Mutating a nanobody against a Treponema adenylyltransferase

The target is a probable nicotinate-nucleotide adenylyltransferase from Treponema sp.

Target sequence: MKIAVLGGSFNPIHIGHLALADEVCSVLHYDKLLFIPTYKPPHKEMADSVSAQQRLEMVNLACMEDGRFEVESCEIDRGGLSYTYDTILHLQEKYSGVLEGKIGLVMGDDLLPGFHLWNHASDIASMCQLILAKRPFKKEKGSHANKDKGDYGKVAYATTDLDGNTLYDVNKDPLFKDALSIQNPELMVSSTEIRRRVAEGKPFKYLVPPSVFRYINERAIYGSNCINK

Starting nanobody, numbered sequentially rather than by an antibody scheme: QLQLVESGGGLVQAGGSLRLSCTASGFDYAAGWFRQGPGKEREFVASIGGDGGSTYYADSVKGRFTISRDNAKNTLYLQMNSLKSEDTAVYYCATPDGEGGNALDEEGMSYWGKGTRVTVSS

A model of the two together, with the target as the first chain:
Amino acid sequence: MKIAVLGGSFNPIHIGHLALADEVCSVLHYDKLLFIPTYKPPHKEMADSVSAQQRLEMVNLACMEDGRFEVESCEIDRGGLSYTYDTILHLQEKYSGVLEGKIGLVMGDDLLPGFHLWNHASDIASMCQLILAKRPFKKEKGSHANKDKGDYGKVAYATTDLDGNTLYDVNKDPLFKDALSIQNPELMVSSTEIRRRVAEGKPFKYLVPPSVFRYINERAIYGSNCINK
Amino acid sequence: QLQLVESGGGLVQAGGSLRLSCTASGFDYAAGWFRQGPGKEREFVASIGGDGGSTYYADSVKGRFTISRDNAKNTLYLQMNSLKSEDTAVYYCATPDGEGGNALDEEGMSYWGKGTRVTVSS
Repeated sequence: MKIAVLGGSFNPIHIGHLALADEVCSVLHYDKLLFIPTYKPPHKEMADSVSAQQRLEMVNLACMEDGRFEVESCEIDRGGLSYTYDTILHLQEKYSGVLEGKIGLVMGDDLLPGFHLWNHASDIASMCQLILAKRPFKKEKGSHANKDKGDYGKVAYATTDLDGNTLYDVNKDPLFKDALSIQNPELMVSSTEIRRRVAEGKPFKYLVPPSVFRYINERAIYGSNCINK
Repeated sequence: QLQLVESGGGLVQAGGSLRLSCTASGFDYAAGWFRQGPGKEREFVASIGGDGGSTYYADSVKGRFTISRDNAKNTLYLQMNSLKSEDTAVYYCATPDGEGGNALDEEGMSYWGKGTRVTVSS
């Protein structure tokens, strides 16, 4: 069984996450993709944040329509710090009888410049098949990239200073030497935008799965005021 | 909620040194320093991994600034040497809410301090 994982806050899970998961399973032939919600200790909770249990419930609802997708609660169950290294070790043991090859670790390309600062980053890179996902064009300060050119220019894989010099270039980092890039759909959707739209009473129905839309409204989370659905 | 408090800013002559501190209720992951100069956008300065082992610096400060952390005290430091007038800015400490944030990018940071002002006189 080939297993991939996608970590995140999922606050809430949305169609961008699901489209990425579908691409990983369909194109790279992973049998299962685990969505892994992070644990957030109380001193780090943001205003209007939902509980860890509510995030788990929404991810589980999103996964119910596709047998390839499953929620993995291990970071929330463990509590404390959500280090990816600990999660990968846990999953390697949990699936040791059925796991085929390396766990695929899915990462948005917006996370790559800071990956080398993760706890045990070099161990993660050796233990996992890194899967690099395309994220929507993101304007960096001092960035001059205007074009999407398959390789996504320096904006997608590099950060720049105010003078336009490269701060960090992912393409020169040996941690990514064996990484696989995927050509996933780039959807202009984020959990932050969804939370803002919900709080302002703006439409969000087609940005999340139908079951997650109902959950948000029925539980009145993110400031939902929808009395009529 | 997580609170970040910077200190150690002030007026210093060019070529001088200054040490900034940032105290938090918890530093669990990577953390970094950003700065905003007069009339400029906020820019990355330096970041450090959660265990203090890995660091990364903007080219404009490399060799002059040193980031460090004391996890027992939940404190992040920035030692600034050989200061230039271009280093005049409000300095902010920041941290992501997990490993899902890019600690080299202000948009990857979830928690910010209010900043401490550094003025480098020529």

Every structure and binding effect described here is computed, not measured.

The first candidate carries Ser47→Tyr, replacing a binder serine that grazes target Leu117. With this mutation, predicted binding suffers badly. No reliable binding pose emerges, perhaps because the aromatic ring lacks room. The starting design remains the parent, the best design so far and the basis for the next candidate.

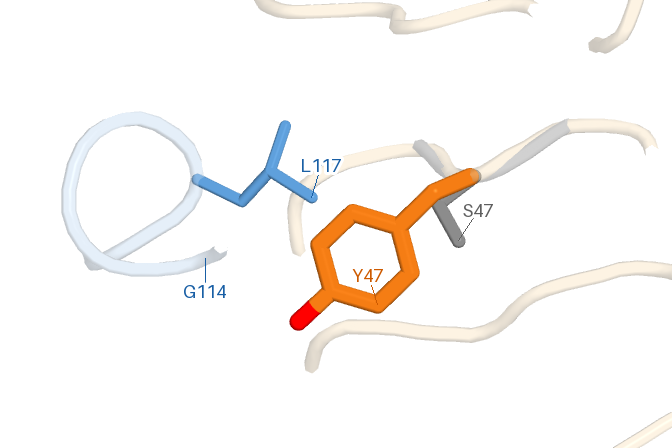
Ser47→Tyr on the parent's pose near target Gly114 and Leu117, with the old side chain gray, the new one orange and target residues blue. Dashes in these pictures mark polar contacts in a single prediction; some don't hold up in repeat predictions, and the text doesn't count them.

The next candidate combines Tyr29→Gly, Glu99→Asp and Gly100→Ala. Tyr29 rests against target Leu81 and Tyr83 and hydrogen-bonds to the Ser82 backbone. Glu99 contacts target Tyr83 and hydrogen-bonds to Thr84, Trp118 and Asn119, while Gly100 brushes target Leu111. Relative to the parent, these mutations reduce predicted binding. The nanobody docks differently: Asp99 meets target Thr38 and Ser82, Gly29 hardly reaches target Tyr83, and Ala100 has no lasting partner. Losing the ring and shortening the acid could both contribute.

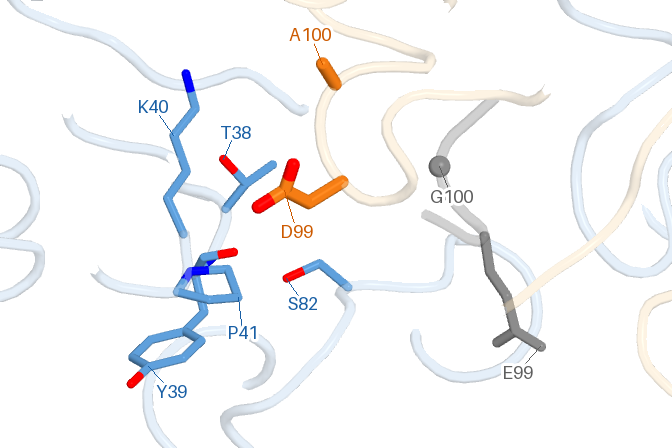
Glu99→Asp and Gly100→Ala near target Thr38, Lys40 and Ser82, with the parent laid onto the new pose.

Glu99→Leu comes with Asp105→His. Glu99 makes the hydrogen bonds just described, and Asp105 lies near the like-charged target Glu140. The modelled effect is a much looser hold, with no dependable pose. Leucine's side chain cannot hydrogen-bond, a plausible cause, although the histidine may share the blame.

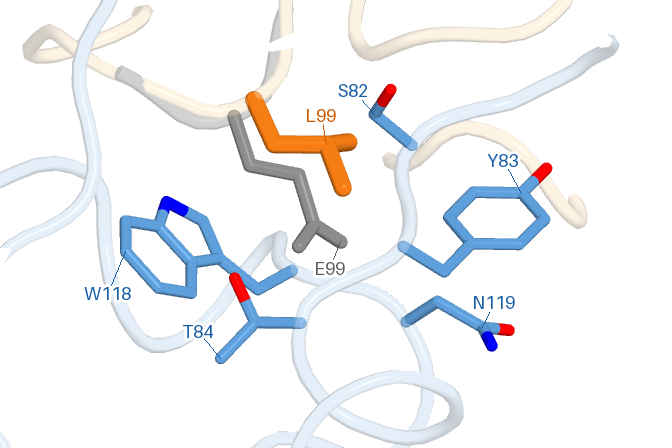
Glu99→Leu on the parent's pose, near target Tyr83, Thr84, Trp118 and Asn119.

Tyr56→Ala removes a ring that lies against target His116, Leu167 and Tyr168 and hydrogen-bonds to the Leu167 backbone. This candidate should bind more tightly than the parent, and it takes over that role. Ala56 makes no stable contact. Binder Leu104 gains target Leu117, but other contacts disappear, including the bond from Tyr29 to target Ser82. The contacts do not explain the gain.

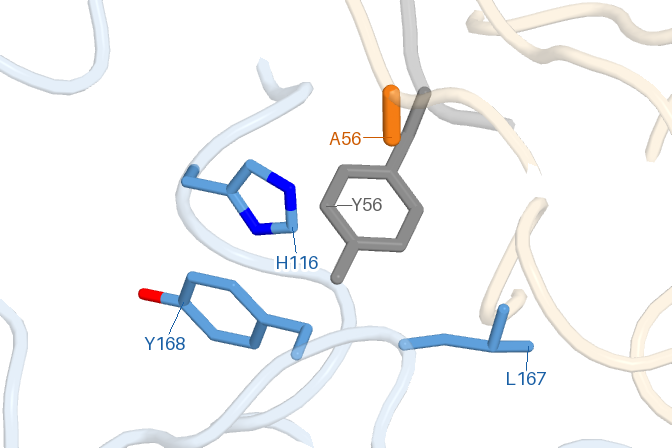
Tyr56→Ala beside target His116, Leu167 and Tyr168.

Asp105→Ile changes a residue with no consistent target contact in the new parent. Here, computed binding suffers greatly. Isoleucine finds no partner either, but the pose shifts, and Leu104 leaves target Leu117 as Tyr29 and Glu99 recover earlier contacts. Aspartate may help shape the binder's long third binding loop, which would also fit the earlier histidine candidate.

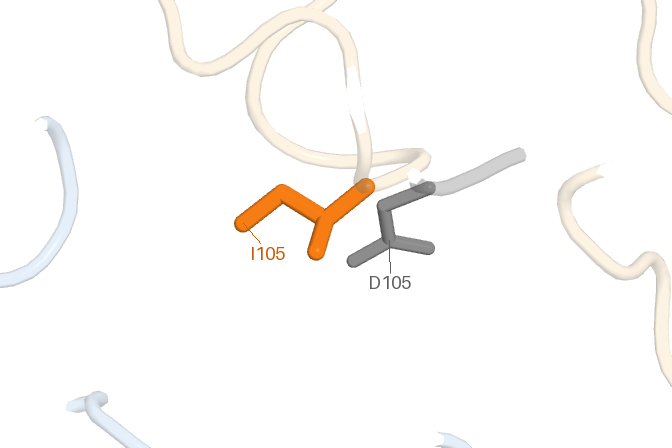
Asp105→Ile, with no target residue close enough to draw.

Ile48→Trp, Ser54→Leu and Glu107→Ser come together. Ile48 skims target Leu117, Ser54 hydrogen-bonds to the backbone of target His116, and Glu107 just reaches target Lys141. What they do to predicted binding is reduce it sharply. The complex has no convincing pose. Added bulk or the lost hydroxyl at position 54 could be responsible, but neither is tested alone.

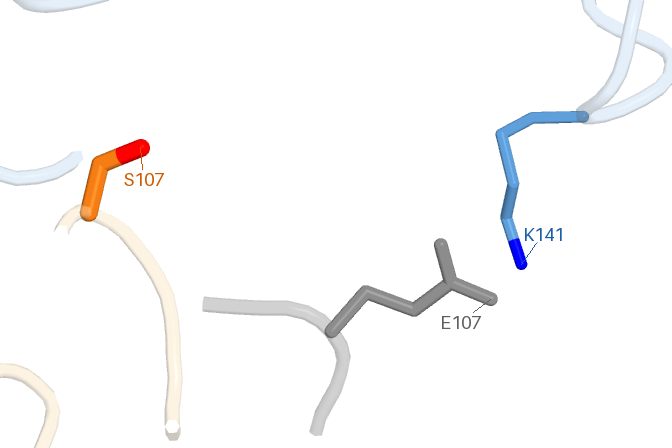
Glu107→Ser on the parent's pose, near target Lys141.

Asn102→Ser shortens a side chain that sits against target Pro113 and hydrogen-bonds to Thr159. The expected result is a far looser grip. The pose moves, Ser102 forms a backbone-to-backbone hydrogen bond with target Gly7, and Ser54 and Leu104 let go of target His116 and Leu117, respectively. Contacts gained elsewhere do not compensate. Asparagine's longer amide probably helps hold the loop in position.

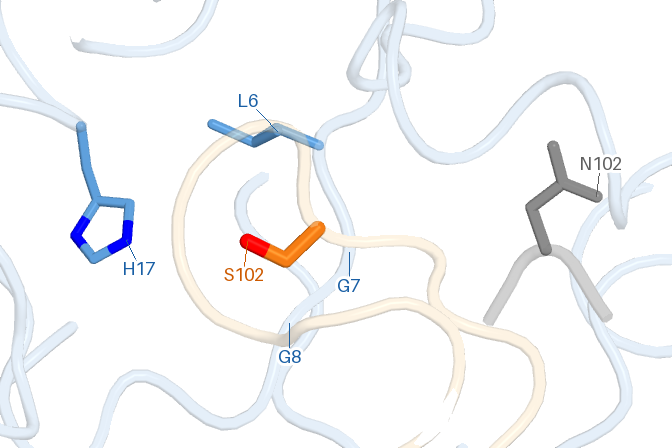
Asn102→Ser near target Leu6, Gly7, Gly8 and His17, with the parent laid onto the new pose.

Another candidate joins Gly50→Tyr, Asp97→Gln and Glu99→Met. Gly50 grazes target Leu117, Asp97 forms a salt bridge with target Lys40, and Glu99 hydrogen-bonds to target Thr84 and Trp118. It should bind much less tightly than the parent, and it yields no trustworthy pose. Removing both carboxylates likely costs the salt bridge and side-chain hydrogen bonds, while the tyrosine's part is unknown.

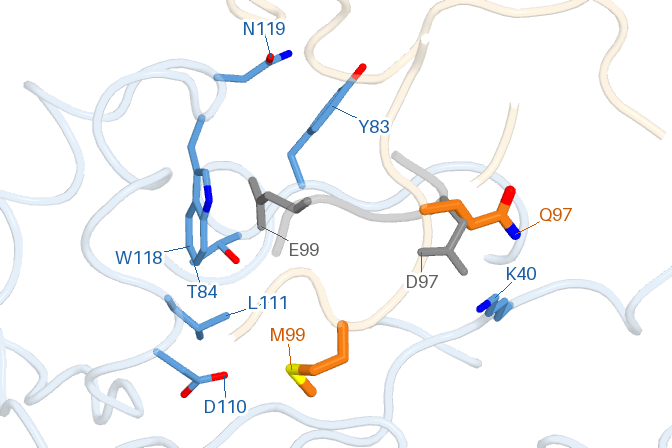
Glu99→Met and Asp97→Gln on the parent's pose, near target Lys40, Thr84 and Trp118.

Gly49→Ser, Glu99→Asp and Glu107→Ser alter that same hydrogen-bonding glutamate, along with the faint contacts of Gly49 to target Leu117 and Glu107 to target Lys141. With this set, predicted binding suffers severely, and no pose is well defined. Aspartate keeps the charge but is one carbon shorter, so reach may matter at position 99.

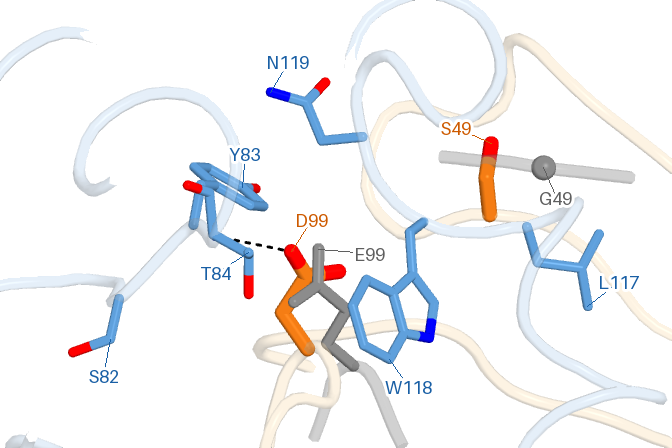
Glu99→Asp and Gly49→Ser near target Thr84, Leu117 and Trp118.

Gly49→Ser is then tried alone, at the edge of target Leu117. Relative to the parent, it does essentially nothing to computed binding and is not kept. Ser49 settles against that leucine, and Glu99 regains target Tyr83. Since serine is tolerated, the preceding loss probably involves position 99, position 107 or both.

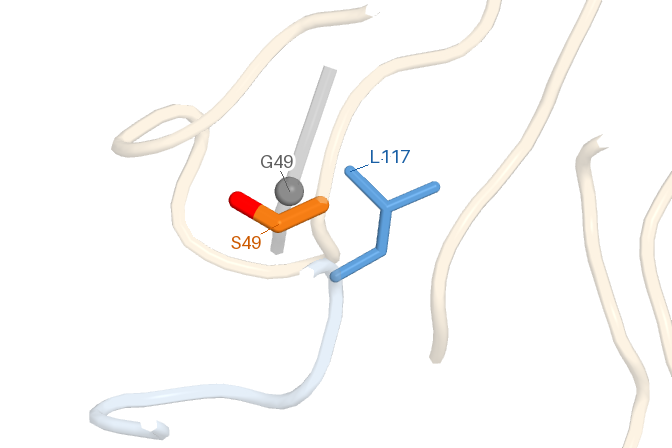
Gly49→Ser beside target Leu117.

Ala30→Phe, Ser54→Asn and Leu104→Trp each enlarge a side chain. Ala30 brushes target Leu117, Ser54 bonds to the target His116 backbone, and Leu104 leans on target Leu117 and Tyr168. The modelled hold becomes far looser, without a credible pose. Crowding is a reasonable guess, though it cannot be pinned on one mutation.

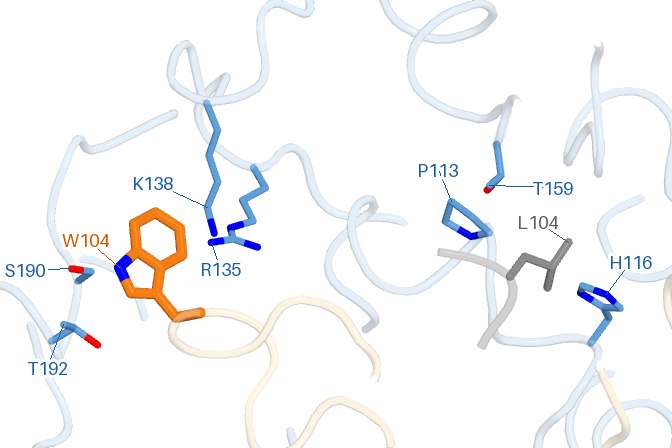
Leu104→Trp on the parent's pose, near target Pro113, His116 and Thr159.

Next come Asp28→Glu, Gly49→Ser and Gly50→Leu. Asp28 contacts target Leu81 and makes a backbone hydrogen bond to Tyr83, while both glycines skim target Leu117. This candidate should bind about as well as the parent, which stays. Glu28 keeps the same contacts, Ser49 meets target Leu117, and Leu50 lies against target Tyr83 and Asn119. Extra contact evidently need not mean better predicted binding.

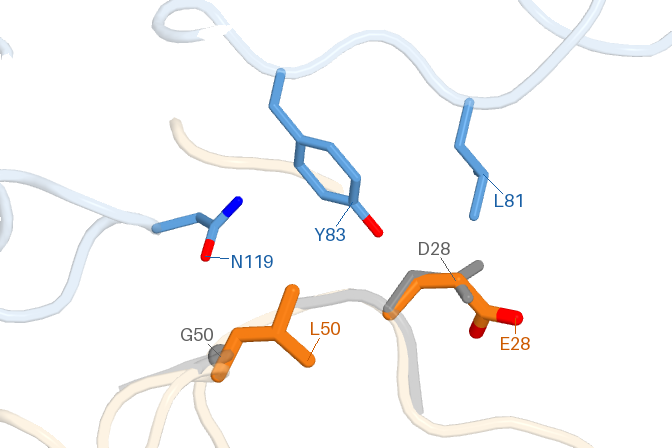
Asp28→Glu and Gly50→Leu near target Leu81, Tyr83 and Asn119.

Asp28→Thr and Gly49→Ala revisit the aspartate beside target Leu81 and Tyr83 and the glycine beside target Leu117. With this pair, predicted binding improves, and the candidate becomes the parent. Thr28 keeps the backbone bond and now also presses against target Tyr83, Ala49 rests on target Leu117, and Asp97 switches its salt bridge from target Lys40 to Lys44. Tyr29 again bonds to target Ser82. Small methyl-bearing side chains plausibly suit these nonpolar neighbors, but the credit cannot be divided.

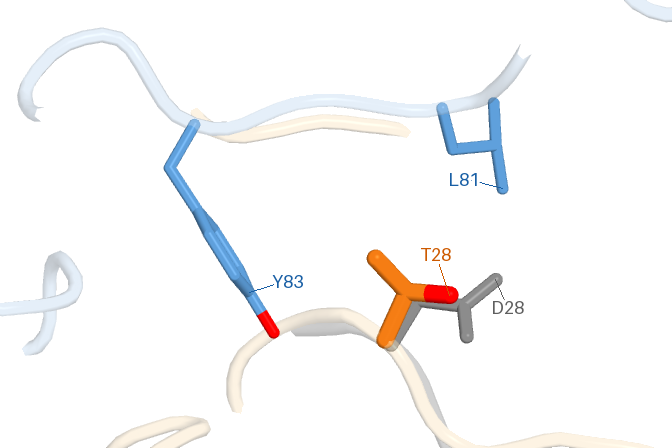
Asp28→Thr beside target Leu81 and Tyr83.

Ala56→Tyr restores the original ring where alanine only grazes target His116. Compared with the parent, it reduces computed binding and is set aside. Tyr56 contacts target His116 and Tyr168 and hydrogen-bonds to the histidine, while Leu104 loses target His116 and Thr159. The ring may compete with Leu104 for this surface in some sequence backgrounds.

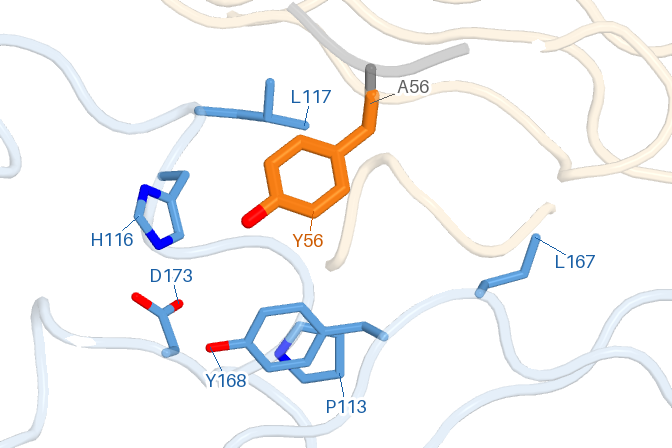
Ala56→Tyr near target His116, Leu167 and Tyr168.

Ala49→Ser, Ala56→Tyr and Glu106→Pro are combined next. Ala49 lies on target Leu117, Ala56 brushes target His116, and Glu106 has no persistent partner. The predicted hold is tighter, making this the new parent. Ser49 keeps its contact, and Tyr56 meets target His116, Leu167 and Tyr168, bonding to the Leu167 backbone again. Pro106 makes no steady contact, and a few others lapse, including Leu104 with target Leu117. Proline restricts the backbone and may stiffen the loop favorably, but it is not tested alone. A mutation that hurts by itself can still belong to a better combination.

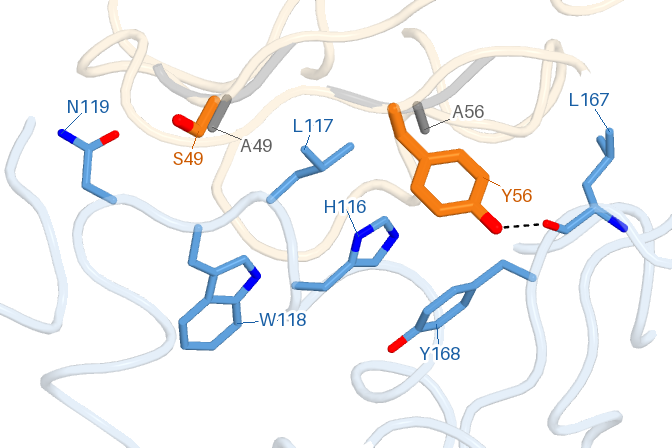
Ala56→Tyr and Ala49→Ser near target His116, Leu117, Leu167 and Tyr168.

Tyr29→Ile, Asp51→Thr and Ser54→Leu follow. Tyr29 engages target Leu81, Ser82 and Tyr83, Asp51 touches target Asn119 and makes a backbone hydrogen bond to it, and Ser54 skims target His116 and Leu117. This candidate should bind far less tightly than the parent. In a shifted pose, Ile29 keeps the packing but lacks the hydrogen bond, Thr51 scarcely reaches target Asn119, and Leu54 gains nothing. The Asp97 salt bridge also breaks. Lost polar contacts are a likely cause.

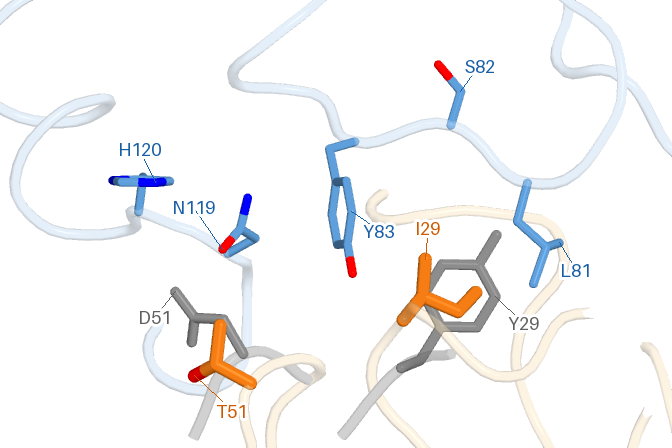
Tyr29→Ile and Asp51→Thr near target Leu81, Ser82, Tyr83 and Asn119.

Another candidate carries Ser47→Ile, Tyr56→Met and Gly100→Gln. Ser47 grazes target Leu117, Tyr56 covers target His116, Leu167 and Tyr168, and Gly100 brushes target Leu111. With these mutations, modelled binding suffers heavily. Ile47 rests on target Leu117, but Met56 gives up target Leu167, Gln100 makes only glancing contacts, and Asn102 loses its packing against target Pro113 and Gly114. Bulk at position 47 or 100 may disturb the loop, consistent with earlier enlargements there.

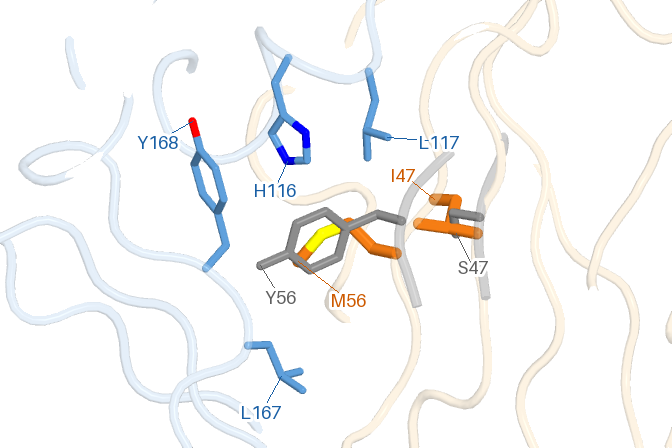
Tyr56→Met and Ser47→Ile near target His116, Leu117, Leu167 and Tyr168.

The best design overall is the candidate made with Ala49→Ser, Ala56→Tyr and Glu106→Pro. Its net differences from the start are Asp28→Thr, Gly49→Ser and Glu106→Pro. It is predicted to bind far better than the start, with a confidently modelled interface.

Final sequence: QLQLVESGGGLVQAGGSLRLSCTASGFTYAAGWFRQGPGKEREFVASISGDGGSTYYADSVKGRFTISRDNAKNTLYLQMNSLKSEDTAVYYCATPDGEGGNALDPEGMSYWGKGTRVTVSS

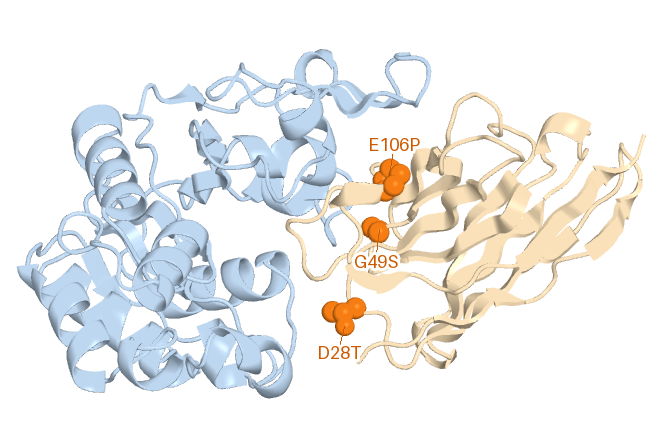
The final complex, with the target pale blue, the binder pale orange and side chains that differ from the start as orange spheres.

For this target, the predictions favor precisely placed polar groups in the binder's long loop: Glu99 reaching target Thr84 and Trp118, Asn102 meeting target Pro113 and Thr159, and Asp97 pairing with a target lysine. They also favor keeping Asp105 despite its lack of steady contact, and they accommodate proline at 106. Beside target Leu81 and Tyr83, the preferred design has a compact threonine at 28 and a tyrosine at 29 that both packs and hydrogen-bonds. Alanine or serine at 49 fits against target Leu117, and Asp51 meets target Asn119. Leu104 and Tyr56 cover target His116 and Tyr168, although the tyrosine's value appears to depend on the surrounding sequence.

The predictions argue against tyrosine at binder position 47, serine at 102 and isoleucine at 105. With less certainty, because the mutations come in groups, they also discourage replacing Glu99 or Tyr29 and adding bulk at positions 30, 48, 54, 100 and 104.